# Editing a nanobody against 4a-hydroxytetrahydrobiopterin dehydratase

The target was 4a-hydroxytetrahydrobiopterin dehydratase from Oceanospirillales.

Target sequence: MSQCLEETALQTALAAMPGWEHLLVDGADAIGKCWHFADFAGAFRMAEQVAALAEERNHHPRMTVDWGKLTILWWSHEAGGVTSADLQMAQGCDAISG

Starting nanobody, numbered sequentially along the chain: QVQLVESGGGLAKPGGSLRLSCVATGTVSSIFAMGWYRQAPGKDRELVAEIFVKGWIFYADSVKGRFTISRDDAKNAVYLQMSDLKSEDTAVYYCNILDRVRRKGGTYFGAYWGQGTRVTVSS

Every structure and outcome here reflects a computed view of the interface, not a laboratory measurement.

## The phenylalanines and their surroundings

The first edit was F109L, in the binder's CDR3, where the phenylalanine lay against the target's A52, L53 and E56. Carrying F109L, the binder was greatly impaired in predicted binding relative to its parent, the best design so far. It could no longer be placed reliably on the target. Leucine is also hydrophobic, but probably could not cover this helical surface as a flat ring did.

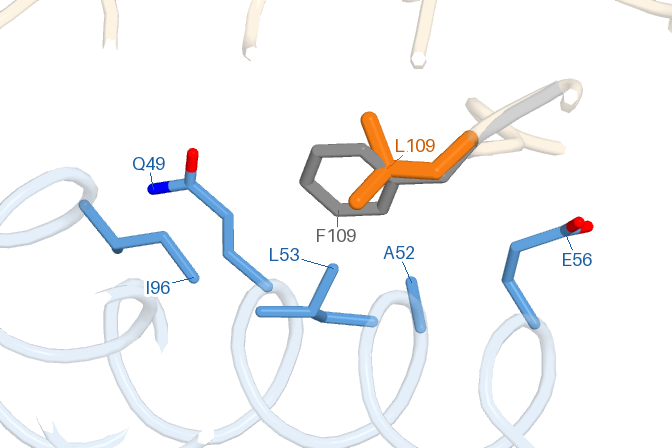
F109L laid onto the parent's pose near target A52, L53 and E56, with the old side chain gray, the new one orange and target residues blue. Each close-up shows one of several predicted models, with close polar atoms joined by dashes; the text follows the consensus of the predictions, so the two can differ.

I57T changed a CDR2 residue that only grazed the target's Q91. The variant showed essentially unchanged predicted binding, and the parent was kept. Threonine grazed Q91 just as lightly, suggesting that the polarity of this side chain mattered little.

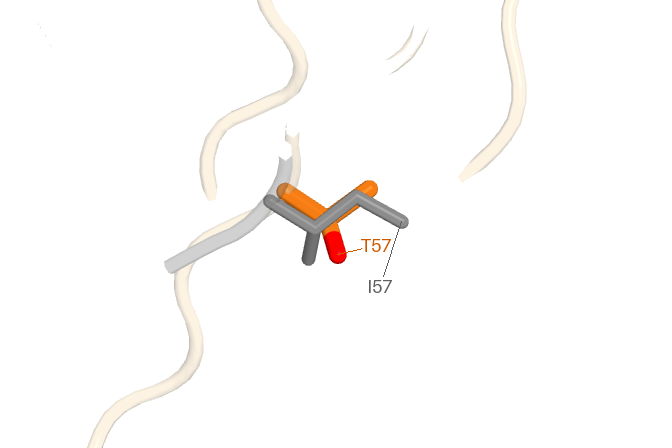
Close-up of I57T, with no target residue near enough to be drawn.

F52I replaced a CDR2 ring that rested on the target's Q91, G92 and A95. This variant was predicted to perform far worse than the parent. Isoleucine only brushed those residues and Q88. The binder's W56 shifted its contact from A95 to Q91, while framework residues Y37 and L47 lost touch with target Q88. Glycine and alanine leave a shallow patch on a helix, which a ring plausibly filled better than a branched chain.

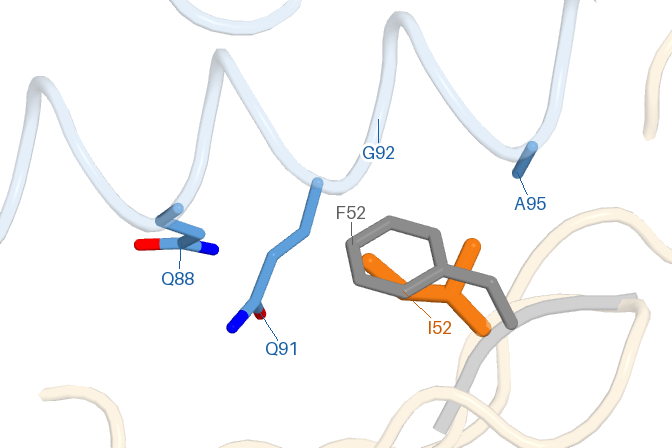
F52I beside target Q88, Q91, G92 and A95.

F32S altered CDR1, where the phenylalanine sat among the target's L53, G92, A95 and I96. With F32S, the binder's predicted hold loosened sharply, and no dependable binding arrangement emerged. Small, polar serine probably left this hydrophobic patch unfilled.

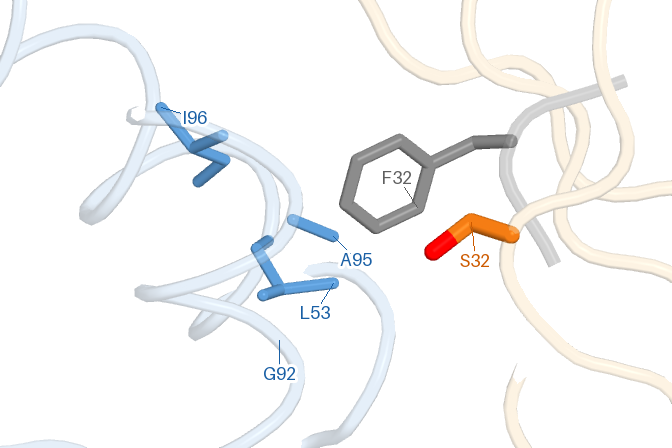
F32S beside target L53, G92, A95 and I96.

## The arginines of CDR3

R100Y replaced a binder arginine that formed a hydrogen bond with the target's Q49. Once R100Y was introduced, the predicted verdict was severe impairment. The variant's position on the target became uncertain. Tyrosine can also donate a hydrogen bond, but its rigid ring may have been a poor substitute for arginine's flexible reach and positive charge.

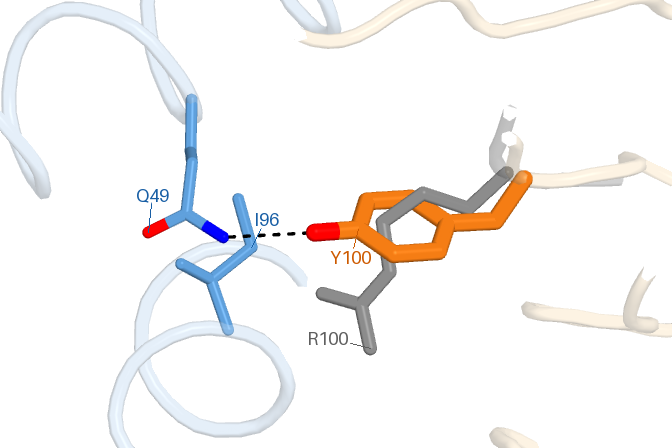
R100Y beside target Q49 and I96.

R102S changed a nearby arginine that was also hydrogen-bonded to target Q49. The edit left predicted binding about the same and was not kept. Serine made no lasting contact, but the binder's N96 gained a hydrogen bond to target R57, its L98 met R57, and its A111 met target E56. Either the lost bond contributed little or these contacts compensated. Sharing a partner did not make the two arginines equally important.

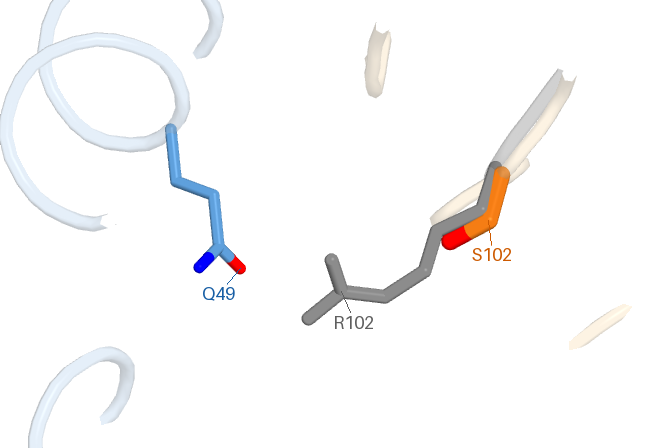
R102S beside target Q49.

## Along CDR2 and the far side of CDR3

W56Q replaced a CDR2 tryptophan that leaned on the target's D94 and A95. Carrying W56Q, the binder was improved in predicted binding, and this variant became the parent. Glutamine kept those contacts and added Q91. The binder's K54 now met A95, and the backbone of its I57 formed a hydrogen bond with Q91. A slimmer, polar side chain probably suited this partly polar surface and let the loop settle against it.

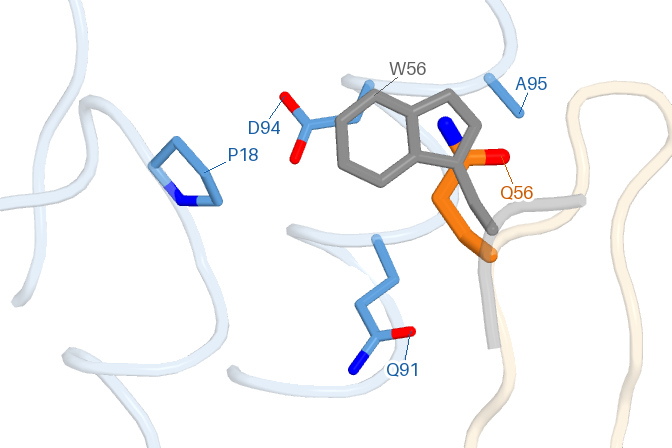
W56Q beside target Q91, D94 and A95.

G110K added a side chain at a CDR3 position with no consistent target contact. The variant showed predicted binding similar to the parent's and was set aside. Lysine only skimmed the target's E56. Opposite charges near each other need not form a useful salt bridge, especially where water can surround both.

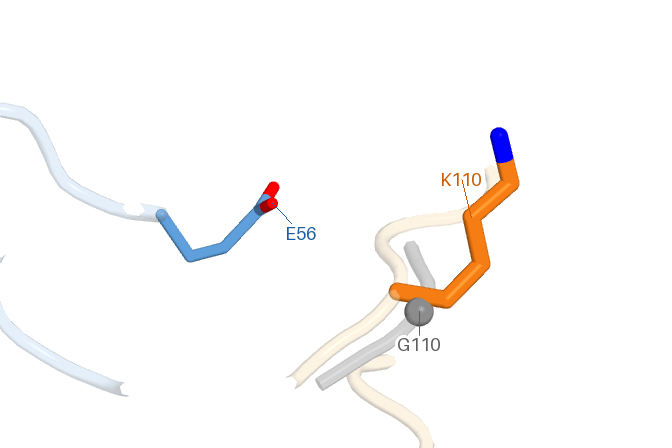
G110K beside target E56.

F109R returned to the binder ring lying on target A52, L53 and E56. Against the target, this variant was predicted to perform far worse than the parent. Arginine found no stable partner, even in the acidic E56. Although the binder's L98 gained contact with target R57, its T107 lost hydrogen bonding to E48, and its I57 lost the backbone bond to Q91. As with leucine, removing the ring seemed to unsettle the wider interface.

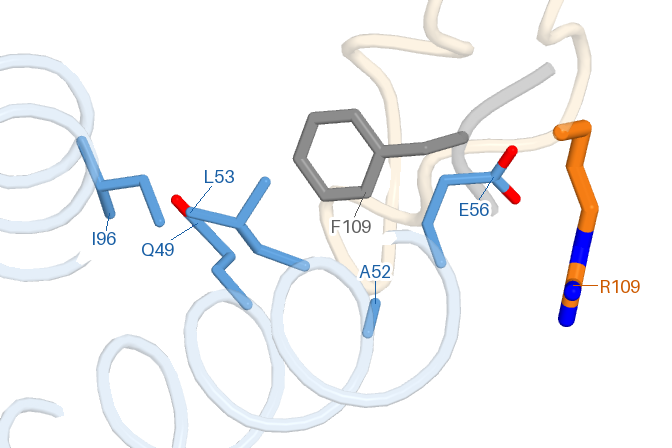
F109R beside target A52, L53 and E56.

I57V shortened the binder residue whose backbone now bonded to target Q91. With I57V, the predicted hold was practically unchanged, so isoleucine stayed. Valine preserved the hydrogen bond. A contact made through the main chain can survive a side-chain swap, which fitted the tolerance of this position for threonine too.

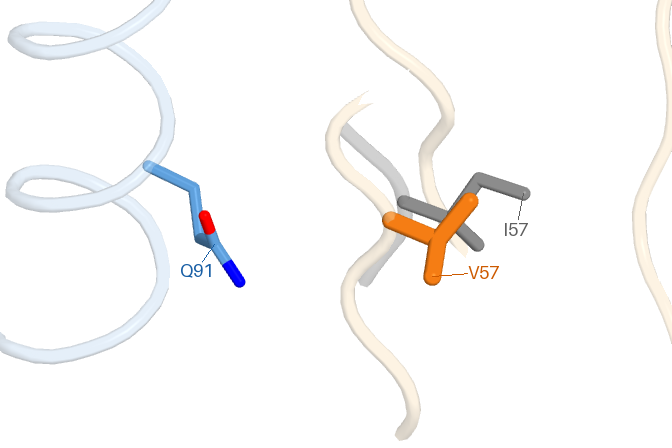
I57V beside target Q91.

K54R edited a CDR2 lysine that touched target A95 and donated a hydrogen bond to the backbone of S97. When K54R was introduced, the predicted verdict was no real change, and the parent remained. Arginine touched A95 and the terminal G98 but lacked the bond to S97. The long, positive side chains appeared interchangeable at this end of the target.

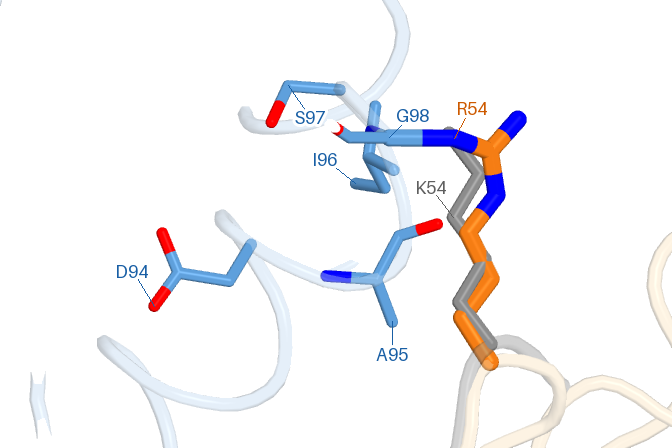
K54R beside target A95, S97 and G98.

## The hydrophobic center and its rim

F52M offered a flexible hydrophobic chain in place of the binder ring on target Q91, G92 and A95. The edit greatly weakened predicted binding, and no trustworthy placement was found. Together with the isoleucine result, this suggested that hydrophobicity alone was insufficient and that the ring's flat, rigid shape mattered.

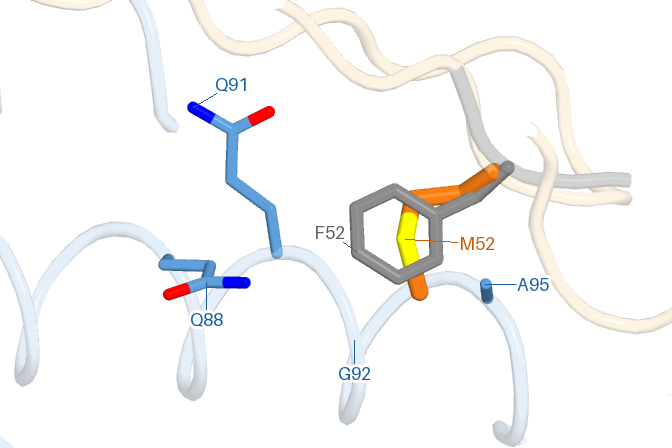
F52M laid onto the parent's pose near target Q91, G92 and A95.

F32W enlarged the CDR1 ring nestled among target L53, G92, A95 and I96. Carrying F32W, the binder was impaired in predicted binding, though less drastically than with serine. Tryptophan touched the same residues, and the binder's L98 gained contact with target R57, so the contacts alone did not explain the decline. The larger ring may have fitted less comfortably in a space suited to phenylalanine.

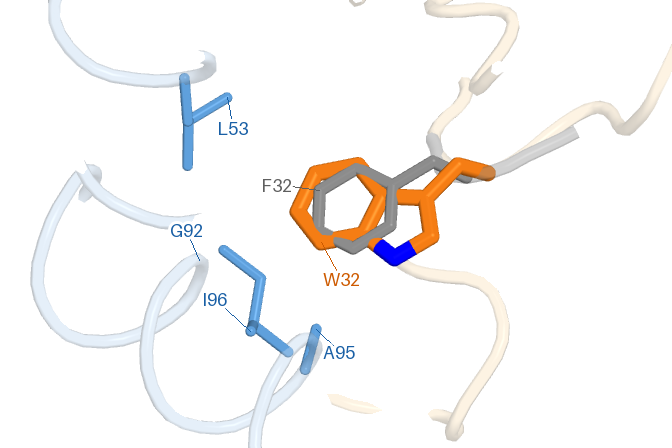
F32W beside target L53, G92, A95 and I96.

F52R put a charge where the binder's phenylalanine covered target Q91, G92 and A95. The variant showed much poorer predicted binding and had no well-defined position on the target. Like isoleucine and methionine, arginine lacked the aromatic ring, and burying its charge against glycine and alanine would probably have added a further cost.

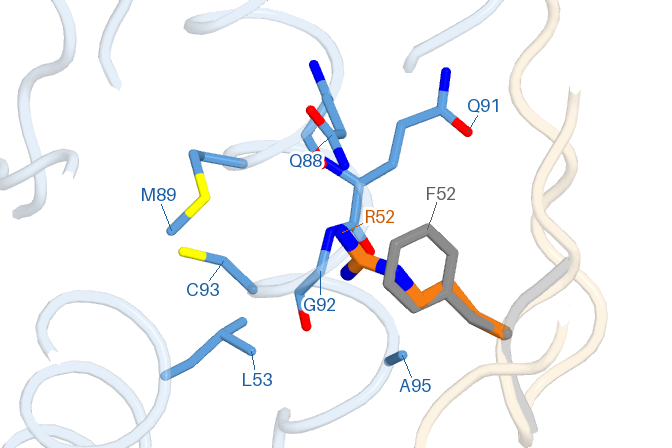
F52R laid onto the parent's pose near target Q88, Q91, G92 and A95.

L98W enlarged a CDR3 leucine that rested against target E56. This variant was predicted to perform far worse than the parent. Tryptophan reached both E56 and the target's R57, so lost contact at this position was not the explanation. Its bulk may have crowded these charged residues or strained the loop. Touching more of the target did not guarantee a better fit.

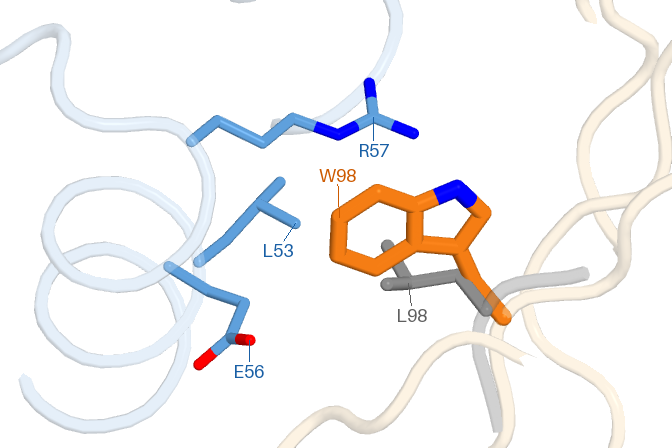
L98W beside target L53, E56 and R57.

## Around target Q88 and the neighboring helix surface

F58L replaced a CDR2 phenylalanine that, in the parent, contacted the target's S84 and Q88. With F58L, the binder's predicted hold tightened, and the edit was carried forward alongside Q56. Leucine kept Q88 and met L87 in place of S84. The smaller aliphatic side chain plausibly nested better against the target's leucine. Unlike the other phenylalanines tested, this one could give up its ring.

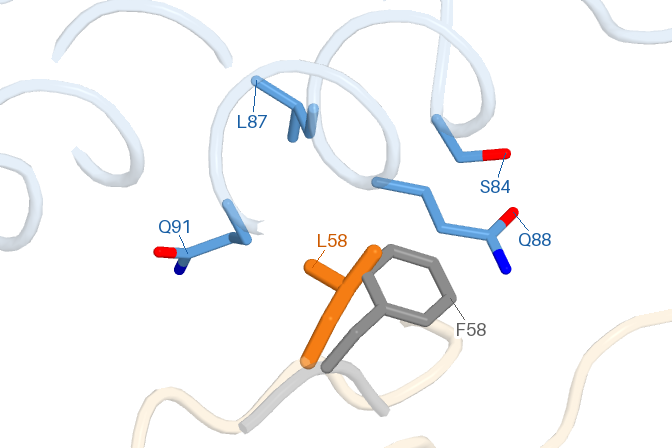
F58L beside target S84, L87 and Q88.

E50T changed a CDR2 glutamate that formed a salt bridge with target R57 and both touched and hydrogen-bonded to Q88. Once E50T was introduced, the predicted verdict was impairment. Threonine kept a hydrogen bond to Q88, and the binder's N96 gained one to R57, but the salt bridge was gone. Neutral hydrogen bonding apparently could not replace the charge pairing.

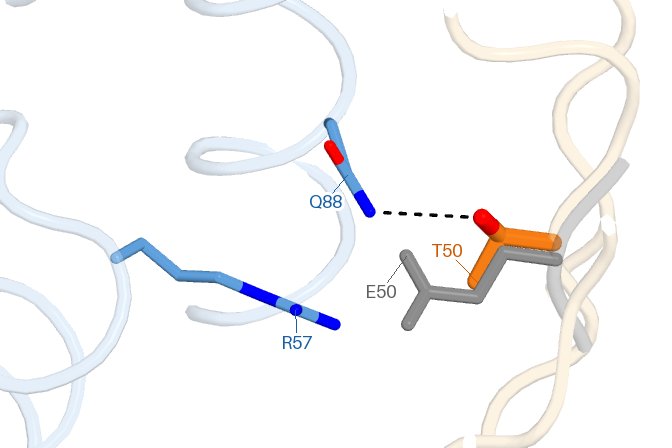
E50T beside target R57 and Q88.

F32P placed proline at the CDR1 position that contacted target L53, G92, A95 and I96. The edit severely weakened predicted binding, leaving no credible arrangement of the complex. Proline, like serine, was probably too small to fill the patch, and its constrained backbone may also have bent the loop.

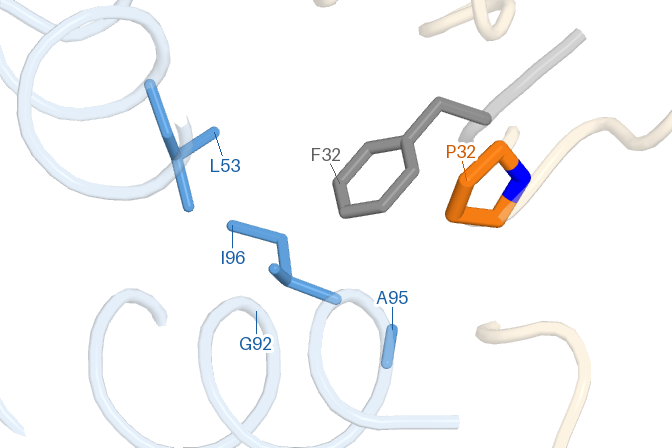
F32P beside target L53, G92, A95 and I96.

Q56N shortened the binder's glutamine, which lay against target Q91, D94 and A95. Carrying Q56N, the binder was improved in predicted binding, and this variant replaced the parent. Asparagine traded those packing contacts for hydrogen bonds to the backbone and side chain of Q91. Being one methylene shorter, it probably held its amide at a better distance, with less flexibility to lose on binding.

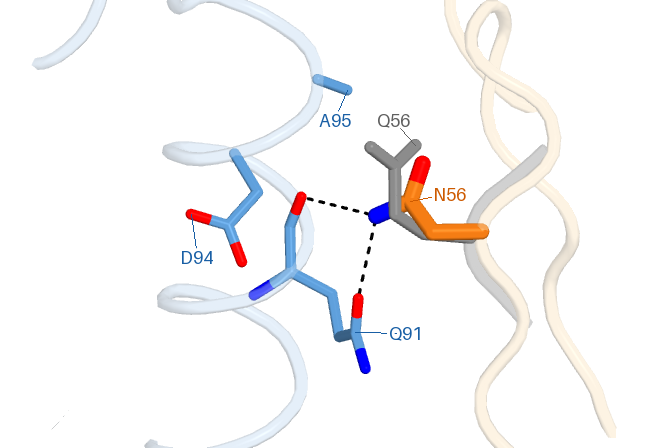
Q56N beside target Q91, D94 and A95.

## What the predictions favor at this interface

The best design overall carried W56N, reached by way of glutamine, and F58L. Its predicted binding was far better than that of the starting nanobody, and its interface was modelled with confidence.

Final sequence: QVQLVESGGGLAKPGGSLRLSCVATGTVSSIFAMGWYRQAPGKDRELVAEIFVKGNILYADSVKGRFTISRDDAKNAVYLQMSDLKSEDTAVYYCNILDRVRRKGGTYFGAYWGQGTRVTVSS

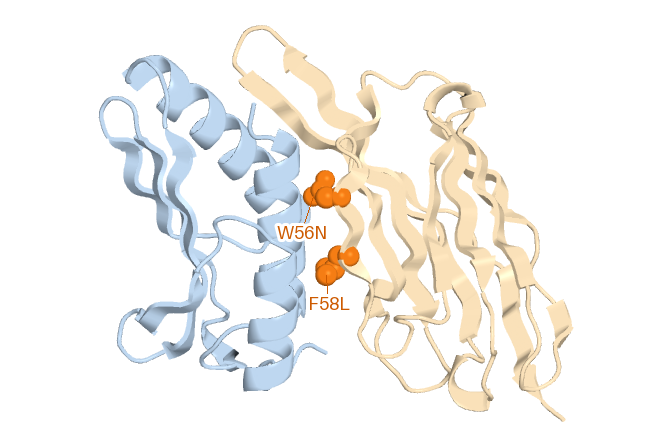
The whole final complex, with the target pale blue, the binder pale orange and the side chains that differ from the start as orange spheres.

The predictions favored phenylalanine at binder positions 32, 52 and 109. F32 covered the target's L53, G92, A95 and I96, F52 lay over Q91, G92 and A95, and F109 rested on A52, L53 and E56. Every replacement tried at these positions lowered predicted binding, whether aliphatic, polar, charged or a larger aromatic.

Around those rings, the predictions favored an acidic residue at binder position 50 to pair with target R57, and arginine at position 100 to reach Q49. The binder's Y37 and L47 at target Q88, and its T107 at E48, also contributed contacts, though they were never edited.

The gains came from trimming large aromatics in CDR2: a short amide at binder position 56 to bond with target Q91, and leucine at position 58 to meet L87 and Q88. Binder positions 54, 57, 102 and 110 tolerated the edits tried without predicted benefit. The changes to avoid were replacing the central rings, removing the charge at binder position 50 or 100, and adding bulk at binder position 98.